Side-chain replacements in a minibinder against an actinomycete cupin

The target was a cupin domain-containing protein from Actinomycetes, possibly a single domain of it.

Target sequence: MSDENTGSTGEIQLDNGVFRVTRWTIQPNGVIPMHKHEYEYVVIPMVTDAMHVRNSDGTSIVADLEAGVSYTRAAGSEHEVSNPDGTDDIVFVEVERL

Starting binder sequence: MSEEELVRRVEELLAKKSPEAARDFRLLVDAAREKRGTMTDPKEFLDLLRAMKAAIDAFYKVTQPEANEIMNEIERAQLEAAEREAANQ

Co-folded model of the target and the binder:
């Protein structure tokens, strides 16, 4: 479900009770607001781009997404992610192990 | 070779490393096939298959080049089938 004020969209593509697959799009200048991940998950970038991450402890990084190069994140991470670079959508899929 | 036969071959390769990975791969493929009929863009289904296999590889640490090649073959077969169906319309 998207929030029109955020410039991001999350569409659940599959949820079989074991895995949940969500496709995320972040428009230029868009944000996925601060959120906490309850489950371990994998991020699969669909495009090569730079994603800005601000953690709940105030630290920030730039995650360099490379299309098709996946990475894992542990349950419990809490962050905001954004696309401040400005010309193209960031697109990635998240697969959560429920 | 049929899509199901190719899926079975990936499942077999996974099972050599992790029976659990093979089981979860099969569960995800079956769920994706159920959703395929509601997708309007064949790229969505292929992206889903790629994401699911990448997740299984990452969760279970079972990455195998041969299995990835078979996943590419499944993708090619899906695109060819879609083209054949369009030509028969």
């Amino acid at each position: 479900m998207s929030d029109e004020n955020t410039g991001s969209t999350g569409e659940i593509q599959l949820d079989n009770g074991v895995f949940r697959v969500t496709r995320w799009t972040i428009q230029p200048n868009g944000v996925i607001p601060m959120h906490k991940h309850e489950y371990e998950y994998v991020v699969i970038p669909m495009v090569t781009d730079a994603m800005h991450v601000r953690n709940s402890d105030g630290t920030s990084i730039v995650a360099d997404l490379e299309a098709g190069v996946s990475y894992t994140r542990a349950a419990g991470s809490e962050h905001e992610v954004s696309n401040p670079d400005g010309t193209d959508d960031i697109v990635f899929v998240e697969v959560e192990r429920l | 070779m049929s899509e199901e036969e190719l899926v079975r071959r990936v499942e077999e390769l996974l099972a050599k490393k992790s029976p659990e990975a093979a089981r979860d791969f099969r569960l995800l493929v079956d769920a994706a096939r159920e959703k395929r009929g509601t997708m309007t863009d064949p790229k969505e289904f292929l992206d889903l298959l790629r994401a699911m296999k990448a997740a299984i590889d990452a969760f279970y640490k079972v990455t195998q080049p041969e299995a990835n090649e078979i996943m590419n073959e499944i993708e090619r077969a899906q695109l060819e089938a879609a083209e054949r169906e369009a030509a028969n319309q």

All structures and changes in binding described here were computational predictions rather than experimental observations.

Given p.Ala55Lys and p.Ile56Leu, the first candidate was expected to fall far short of the starting design, the initial incumbent, in binding. It could not be placed reliably on the target. In helix 3, Ala55 had rested against target Val42 and Val95, while Ile56 only grazed target Phe19. A long, charged lysine probably suited the valines poorly, although neither replacement was tested alone.

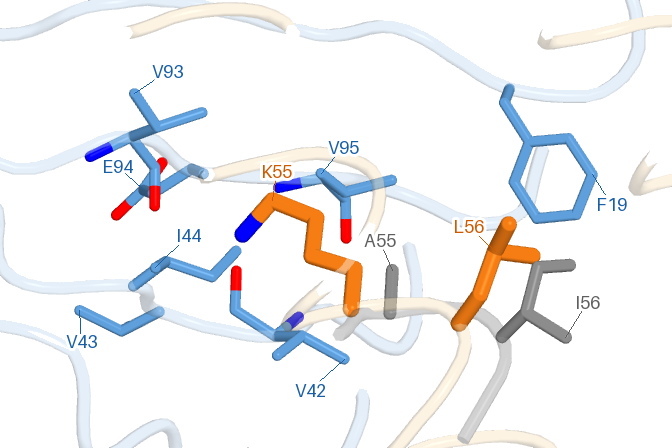
Replacements p.Ala55Lys and p.Ile56Leu overlaid on the earlier pose near target Phe19, Val42 and Val95, with old side chains gray, new ones orange and target residues blue. Throughout, dashed lines are the polar contacts of just the one model drawn; some don't hold up in repeat predictions, and the text doesn't count them.

The predicted effect of p.Ala22Val and p.Asp24Glu on binding was a large reduction, with no dependable pose. In helix 2, Ala22 had lacked a lasting target contact, whereas Asp24 lay against target Phe19. The longer acid may have fitted badly there, but the valine could also have been responsible.

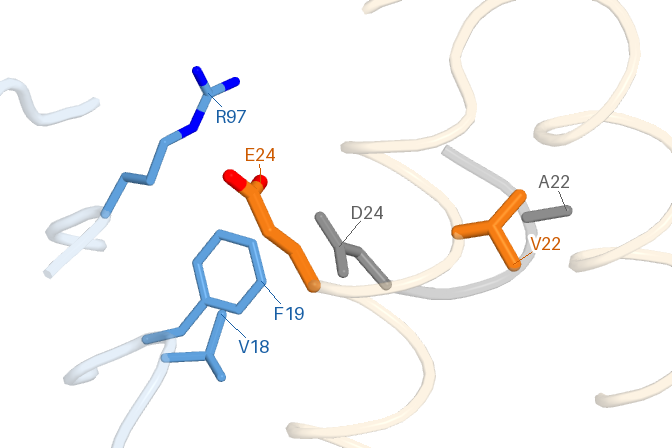
Replacements p.Ala22Val and p.Asp24Glu overlaid on the earlier pose near target Val18, Phe19 and Arg97.

With p.Ala32Leu and p.Phe59Tyr introduced, the computed verdict was severe impairment, and the binding position was uncertain. Ala32 had merely brushed target Leu14. Phe59, in helix 3, had nestled among target Phe19, Glu40, Tyr41, Val42, Val95 and Arg97, with a backbone hydrogen bond to Arg97. This site perhaps had no room for an added hydroxyl.

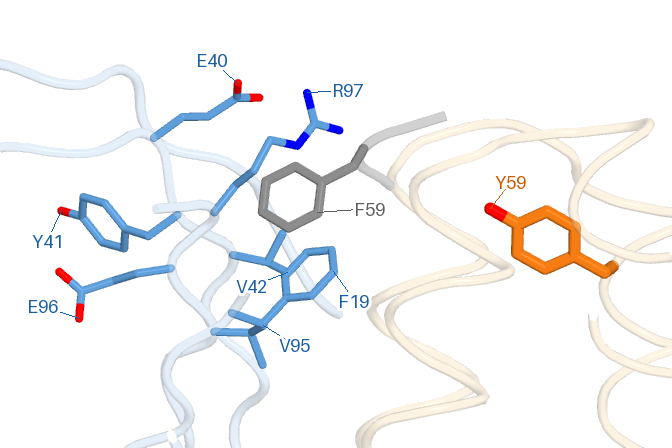
Replacement p.Phe59Tyr overlaid on the earlier pose near target Phe19, Val42, Val95 and Arg97.

For the candidate carrying p.Phe59Asp, predicted affinity fell sharply, and no convincing complex emerged. A short carboxylate presumably could not cover the nonpolar surface that the ring had occupied, despite the nearby positive charge of target Arg97.

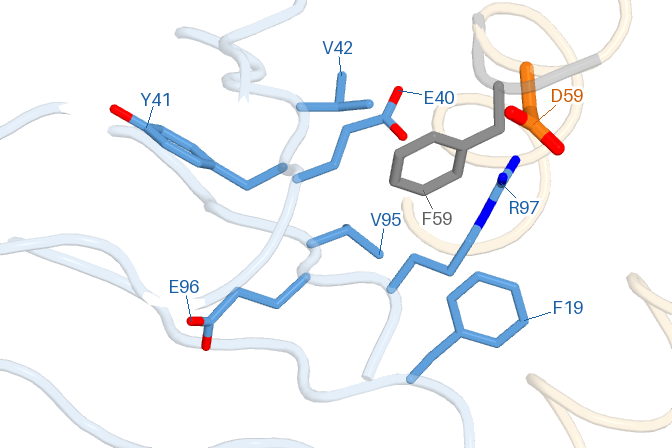
Replacement p.Phe59Asp overlaid on the earlier pose near target Phe19, Glu40, Val42 and Arg97.

When p.Ala32Leu was introduced alone, the modelled complex was weaker. The larger side chain still only skimmed target Leu14, and binder Leu48 lost contact with target Val21. Since this loss was milder than that of the earlier pair, Tyr59 had probably added harm of its own.

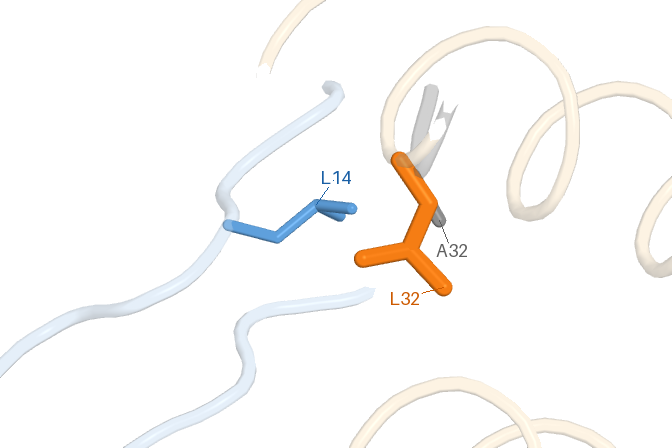
Replacement p.Ala32Leu beside target Leu14.

Given p.Phe59Glu, the candidate was expected to bind far less well than the incumbent, and its pose was unreliable. Extra length did not rescue an acid here, suggesting again that the site around target Phe19, Val42 and Val95 needed a nonpolar ring.

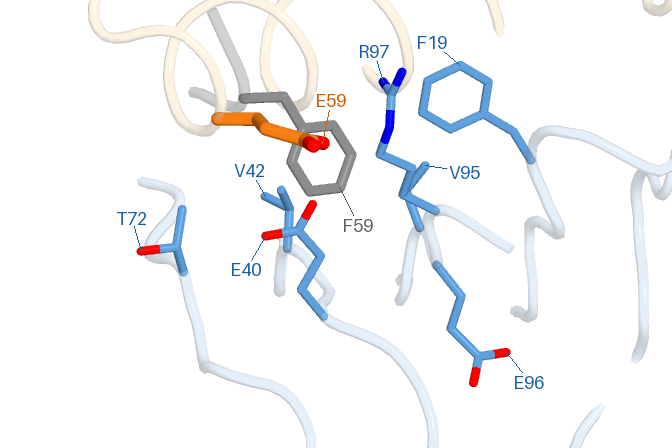
Replacement p.Phe59Glu near target Phe19, Glu40, Val42 and Arg97.

The effect of p.Leu28Ser and p.Leu48Gln was a steep reduction in predicted binding, without a trustworthy pose. Leu28 had leaned on target Phe19 from helix 2, and Leu48 on target Leu14 and Val21 from helix 3. Making both polar probably stripped away hydrophobic packing, though their shares could not be separated.

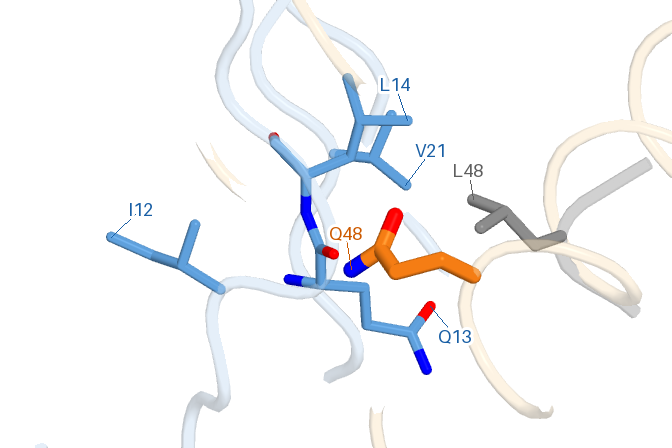
Replacement p.Leu48Gln overlaid on the earlier pose near target Leu14 and Val21.

With p.Ala58His introduced, the computed verdict was improvement. In helix 3, Ala58 had touched only target Val42. Histidine kept that contact, reached target Ser70 and Thr72, and hydrogen-bonded to Ser70. Its polar ring appeared to suit this border between nonpolar and hydroxyl-bearing residues, and the candidate became the incumbent.

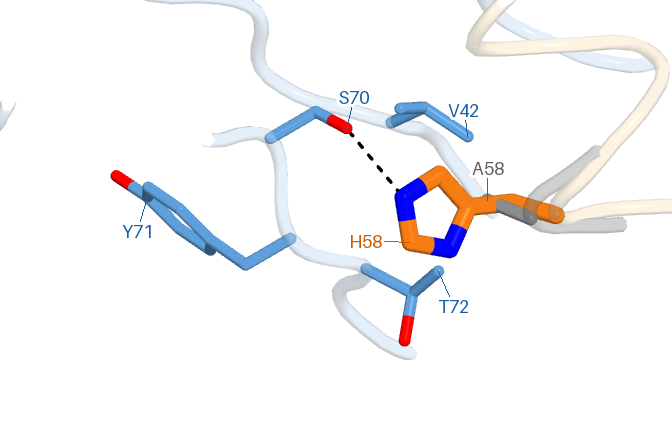
Replacement p.Ala58His near target Val42, Ser70 and Thr72.

For the candidate adding p.Gly37Lys and p.Gln78Phe, predicted affinity rose above the incumbent's. Neither position, in helices 2 and 4 respectively, contacted the target steadily before or afterwards. However, new salt bridges joined binder Lys35 to target Glu11 and binder Glu44 to target Arg23. The benefit was presumably indirect, and both replacements were carried forward.

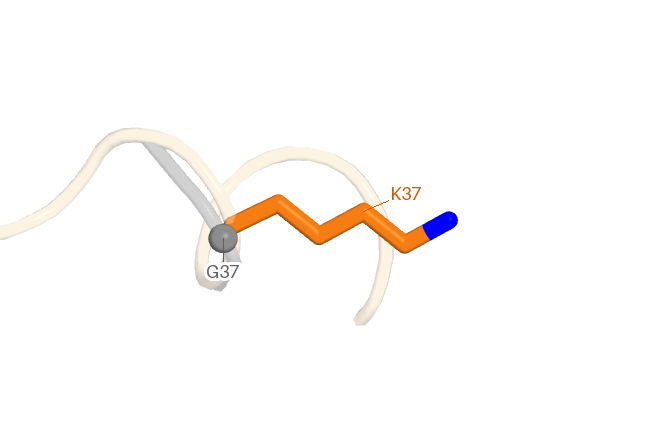
Replacement p.Gly37Lys, with no target residue close enough to be drawn.

When p.Asp24Phe and p.Leu28Ile were introduced, the modelled complex was weaker than the incumbent's. Both positions still met target Phe19, but binder Lys35 lost its salt bridge to target Glu11. The altered shapes may have shifted helix 2.

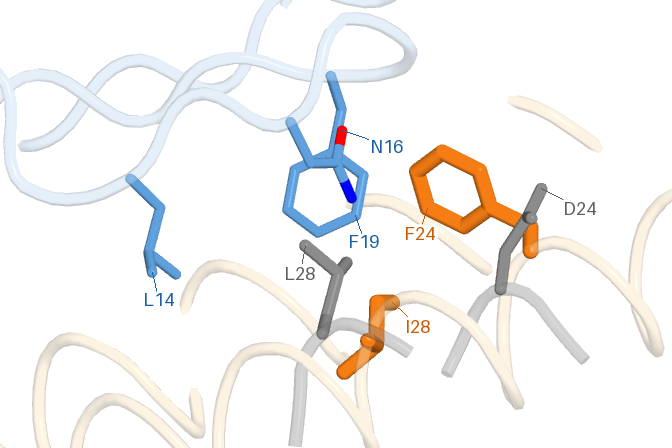
Replacements p.Asp24Phe and p.Leu28Ile near target Leu14, Asn16 and Phe19.

Given p.Asp24Phe alone, the candidate was expected to trail the incumbent by a wide margin. Phe24 kept target Phe19 and, like binder Leu27, gained target Val18, while binder Ala54 reached target Ile44. Yet binder Ala55 left target Val42, binder Phe59 left target Phe19, and the Lys35 bridge broke. The new ring seemed to buy peripheral contacts at the expense of central ones.

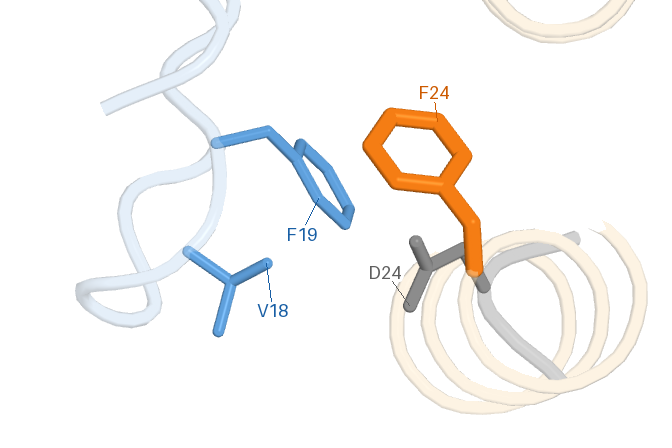
Replacement p.Asp24Phe beside target Val18 and Phe19.

The predicted effect of p.Lys35Leu on binding was a large reduction. Lysine had paired with target Glu11 and lain along Gln13, whereas leucine met only target Leu14. Binder Leu48 lost that same Leu14, and binder Glu44 lost its bridge to target Arg23. This part of helix 2 apparently needed reach and positive charge.

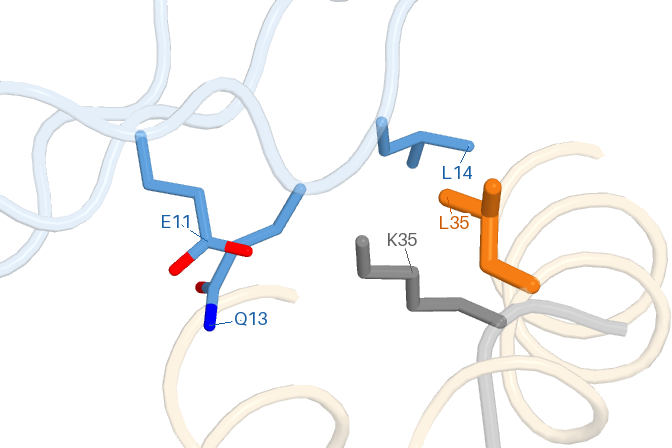
Replacement p.Lys35Leu near target Glu11, Gln13 and Leu14.

With p.Asp24Phe and p.Ala31Ser introduced, the computed verdict was impairment. Phe24 stayed on target Phe19, and Ser31 kept alanine's contact with target Leu14 while hydrogen-bonding to target Asn16. Binder Leu27 and His58 gained target Val18 and Tyr71 respectively, but binder Ala55 again lost target Val42. The setback was smaller than with Phe24 alone, so serine may have partly compensated.

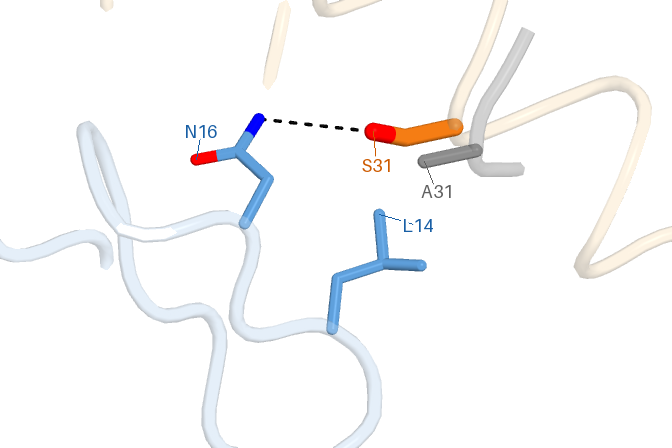
Replacement p.Ala31Ser near target Leu14 and Asn16.

For the candidate carrying p.Leu27Ala and p.Ala31Ser, predicted affinity increased over the incumbent's. Position 27 still scarcely reached target Asn16, and Ser31 stayed against target Leu14, here without the hydrogen bond. Binder Met52 newly contacted that leucine. Helix 2 may have settled more comfortably, though neither replacement could be credited alone, and both passed into the new incumbent.

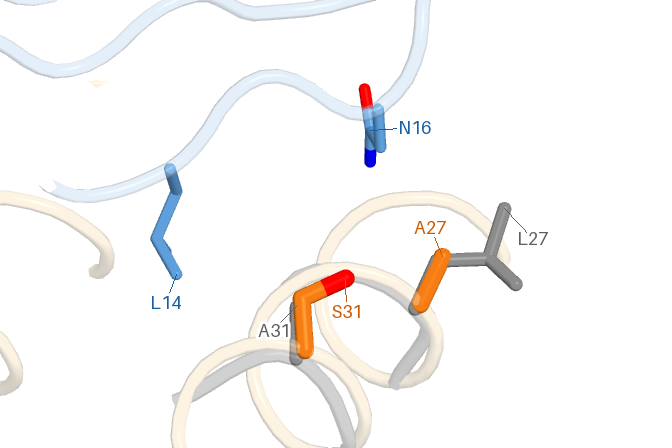
Replacements p.Leu27Ala and p.Ala31Ser near target Leu14 and Asn16.

When p.Asp24Gly and p.Ala51Val were introduced, the modelled complex was weaker. Glycine nearly lost target Phe19, while Val51 simply kept alanine's contacts with target Ile44 and Val93. Binder Ala27 and Ser31 gained hydrogen bonds to target Asn16, and binder Glu44 escaped the like charge of target Glu11. These gains apparently did not suffice, as binder Lys35 traded its salt bridge and packing for a hydrogen bond to the backbone of target Gln13.

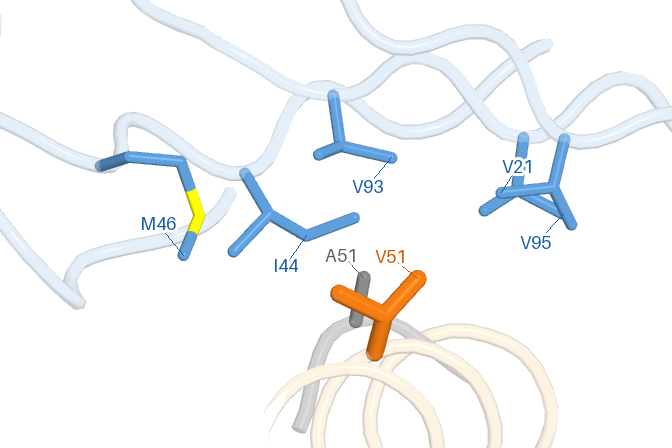
Replacement p.Ala51Val near target Ile44 and Val93.

Given p.Asp47Ala and p.Phe59Ile, the candidate was expected to bind much more weakly than the incumbent. In helix 3, Ala47 gave up aspartate's salt bridge to target Arg23 and most of its contact with target Met46. Ile59 retained target Phe19, Val42 and Arg97 but lost Glu40, Tyr41 and Val95, suggesting that hydrophobicity alone was insufficient. Binder Asp24 gained a bridge to target Arg97, but the Lys35 bridge disappeared.

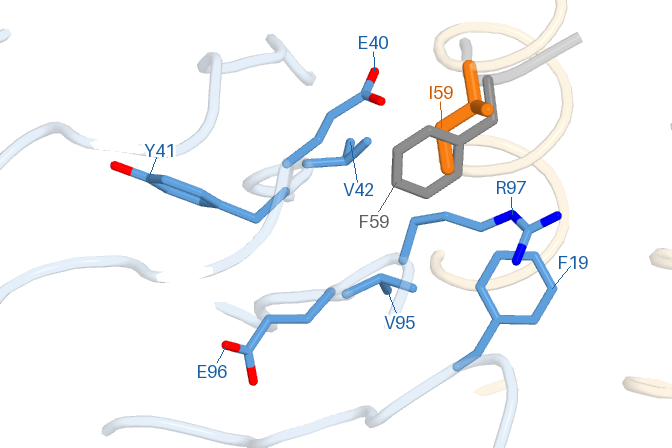
Replacement p.Phe59Ile near target Phe19, Val42, Val95 and Arg97.

The effect of p.Leu48Ile and p.Ala55Ser was a large reduction in predicted binding. Ile48 met target Gln13 instead of Leu14 and Val21, while Ser55 kept target Val95 but lost Val42. The Lys35 bridge also broke, although binder Ser31 and Lys35 gained hydrogen bonds. Altered branching and an added hydroxyl probably fitted these nonpolar patches poorly.

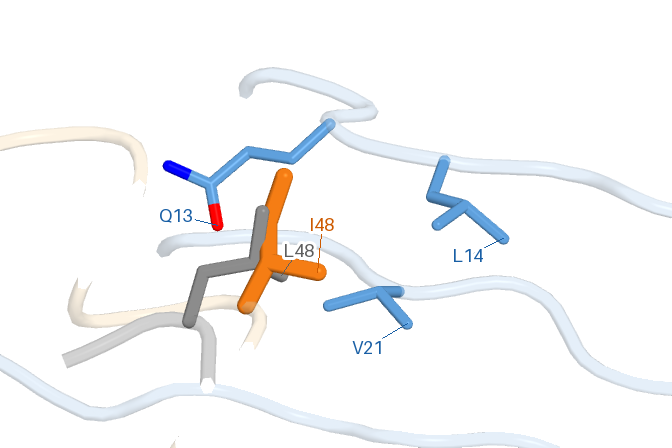
Replacement p.Leu48Ile near target Gln13, Leu14 and Val21.

With p.Leu28Val and p.Lys35Asn introduced, the computed verdict was severe impairment. Val28 still touched target Phe19, but Asn35 only hydrogen-bonded to the backbone of target Gln13. Binder Met52 moved from target Leu14 to Phe19, Val21 and Val95, binder Ile56 left Phe19, and the Glu44 bridge vanished. As with leucine at position 35, losing the charge was a plausible cause.

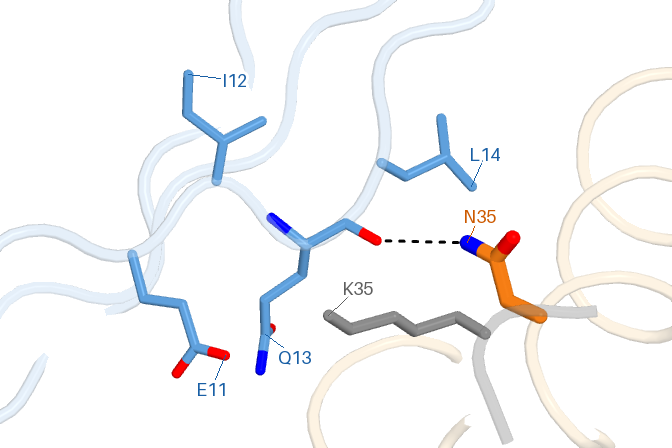
Replacement p.Lys35Asn near target Glu11, Gln13 and Leu14.

The best design combined p.Leu27Ala, p.Ala31Ser, p.Gly37Lys, p.Ala58His and p.Gln78Phe. It had a confidently modelled interface and was predicted to bind far better than the starting design.

Final binder sequence: MSEEELVRRVEELLAKKSPEAARDFRALVDSAREKRKTMTDPKEFLDLLRAMKAAIDHFYKVTQPEANEIMNEIERAFLEAAEREAANQ

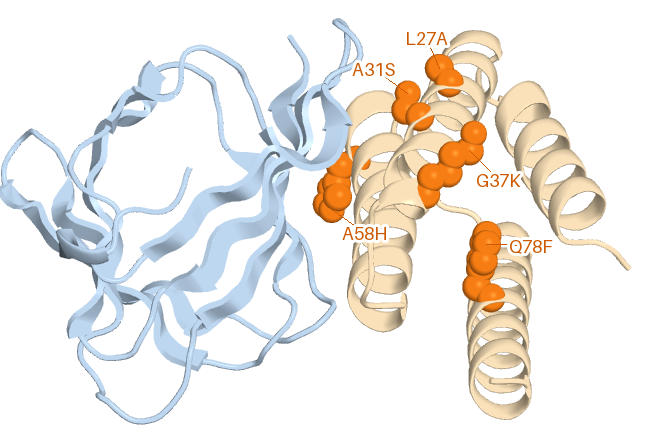
The whole final complex, with the target pale blue, the binder pale orange and side chains differing from the start as orange spheres.

Overall, the predictions favored a closely fitted nonpolar core. Binder Phe59 lay among target Phe19, Val42 and Val95, Leu28 against Phe19, and Leu48 and Met52 against Leu14, while small alanines at 51 and 55 faced the target's strands. Around this core, they favored binder His58 beside target Ser70, Lys35 opposite Glu11, and acids at 44 and 47 opposite Arg23. Ala27 and Ser31 helped as a pair, as did Lys37 and Phe78 away from the interface.

The predictions disfavored every replacement tried for Phe59, Asp24 or Lys35, extra bulk at 32, and candidates with polar residues at 28, 48 or 55, although much of this evidence came from paired changes. New peripheral contacts did not make up for disturbed core packing or a lost salt bridge to target Glu11.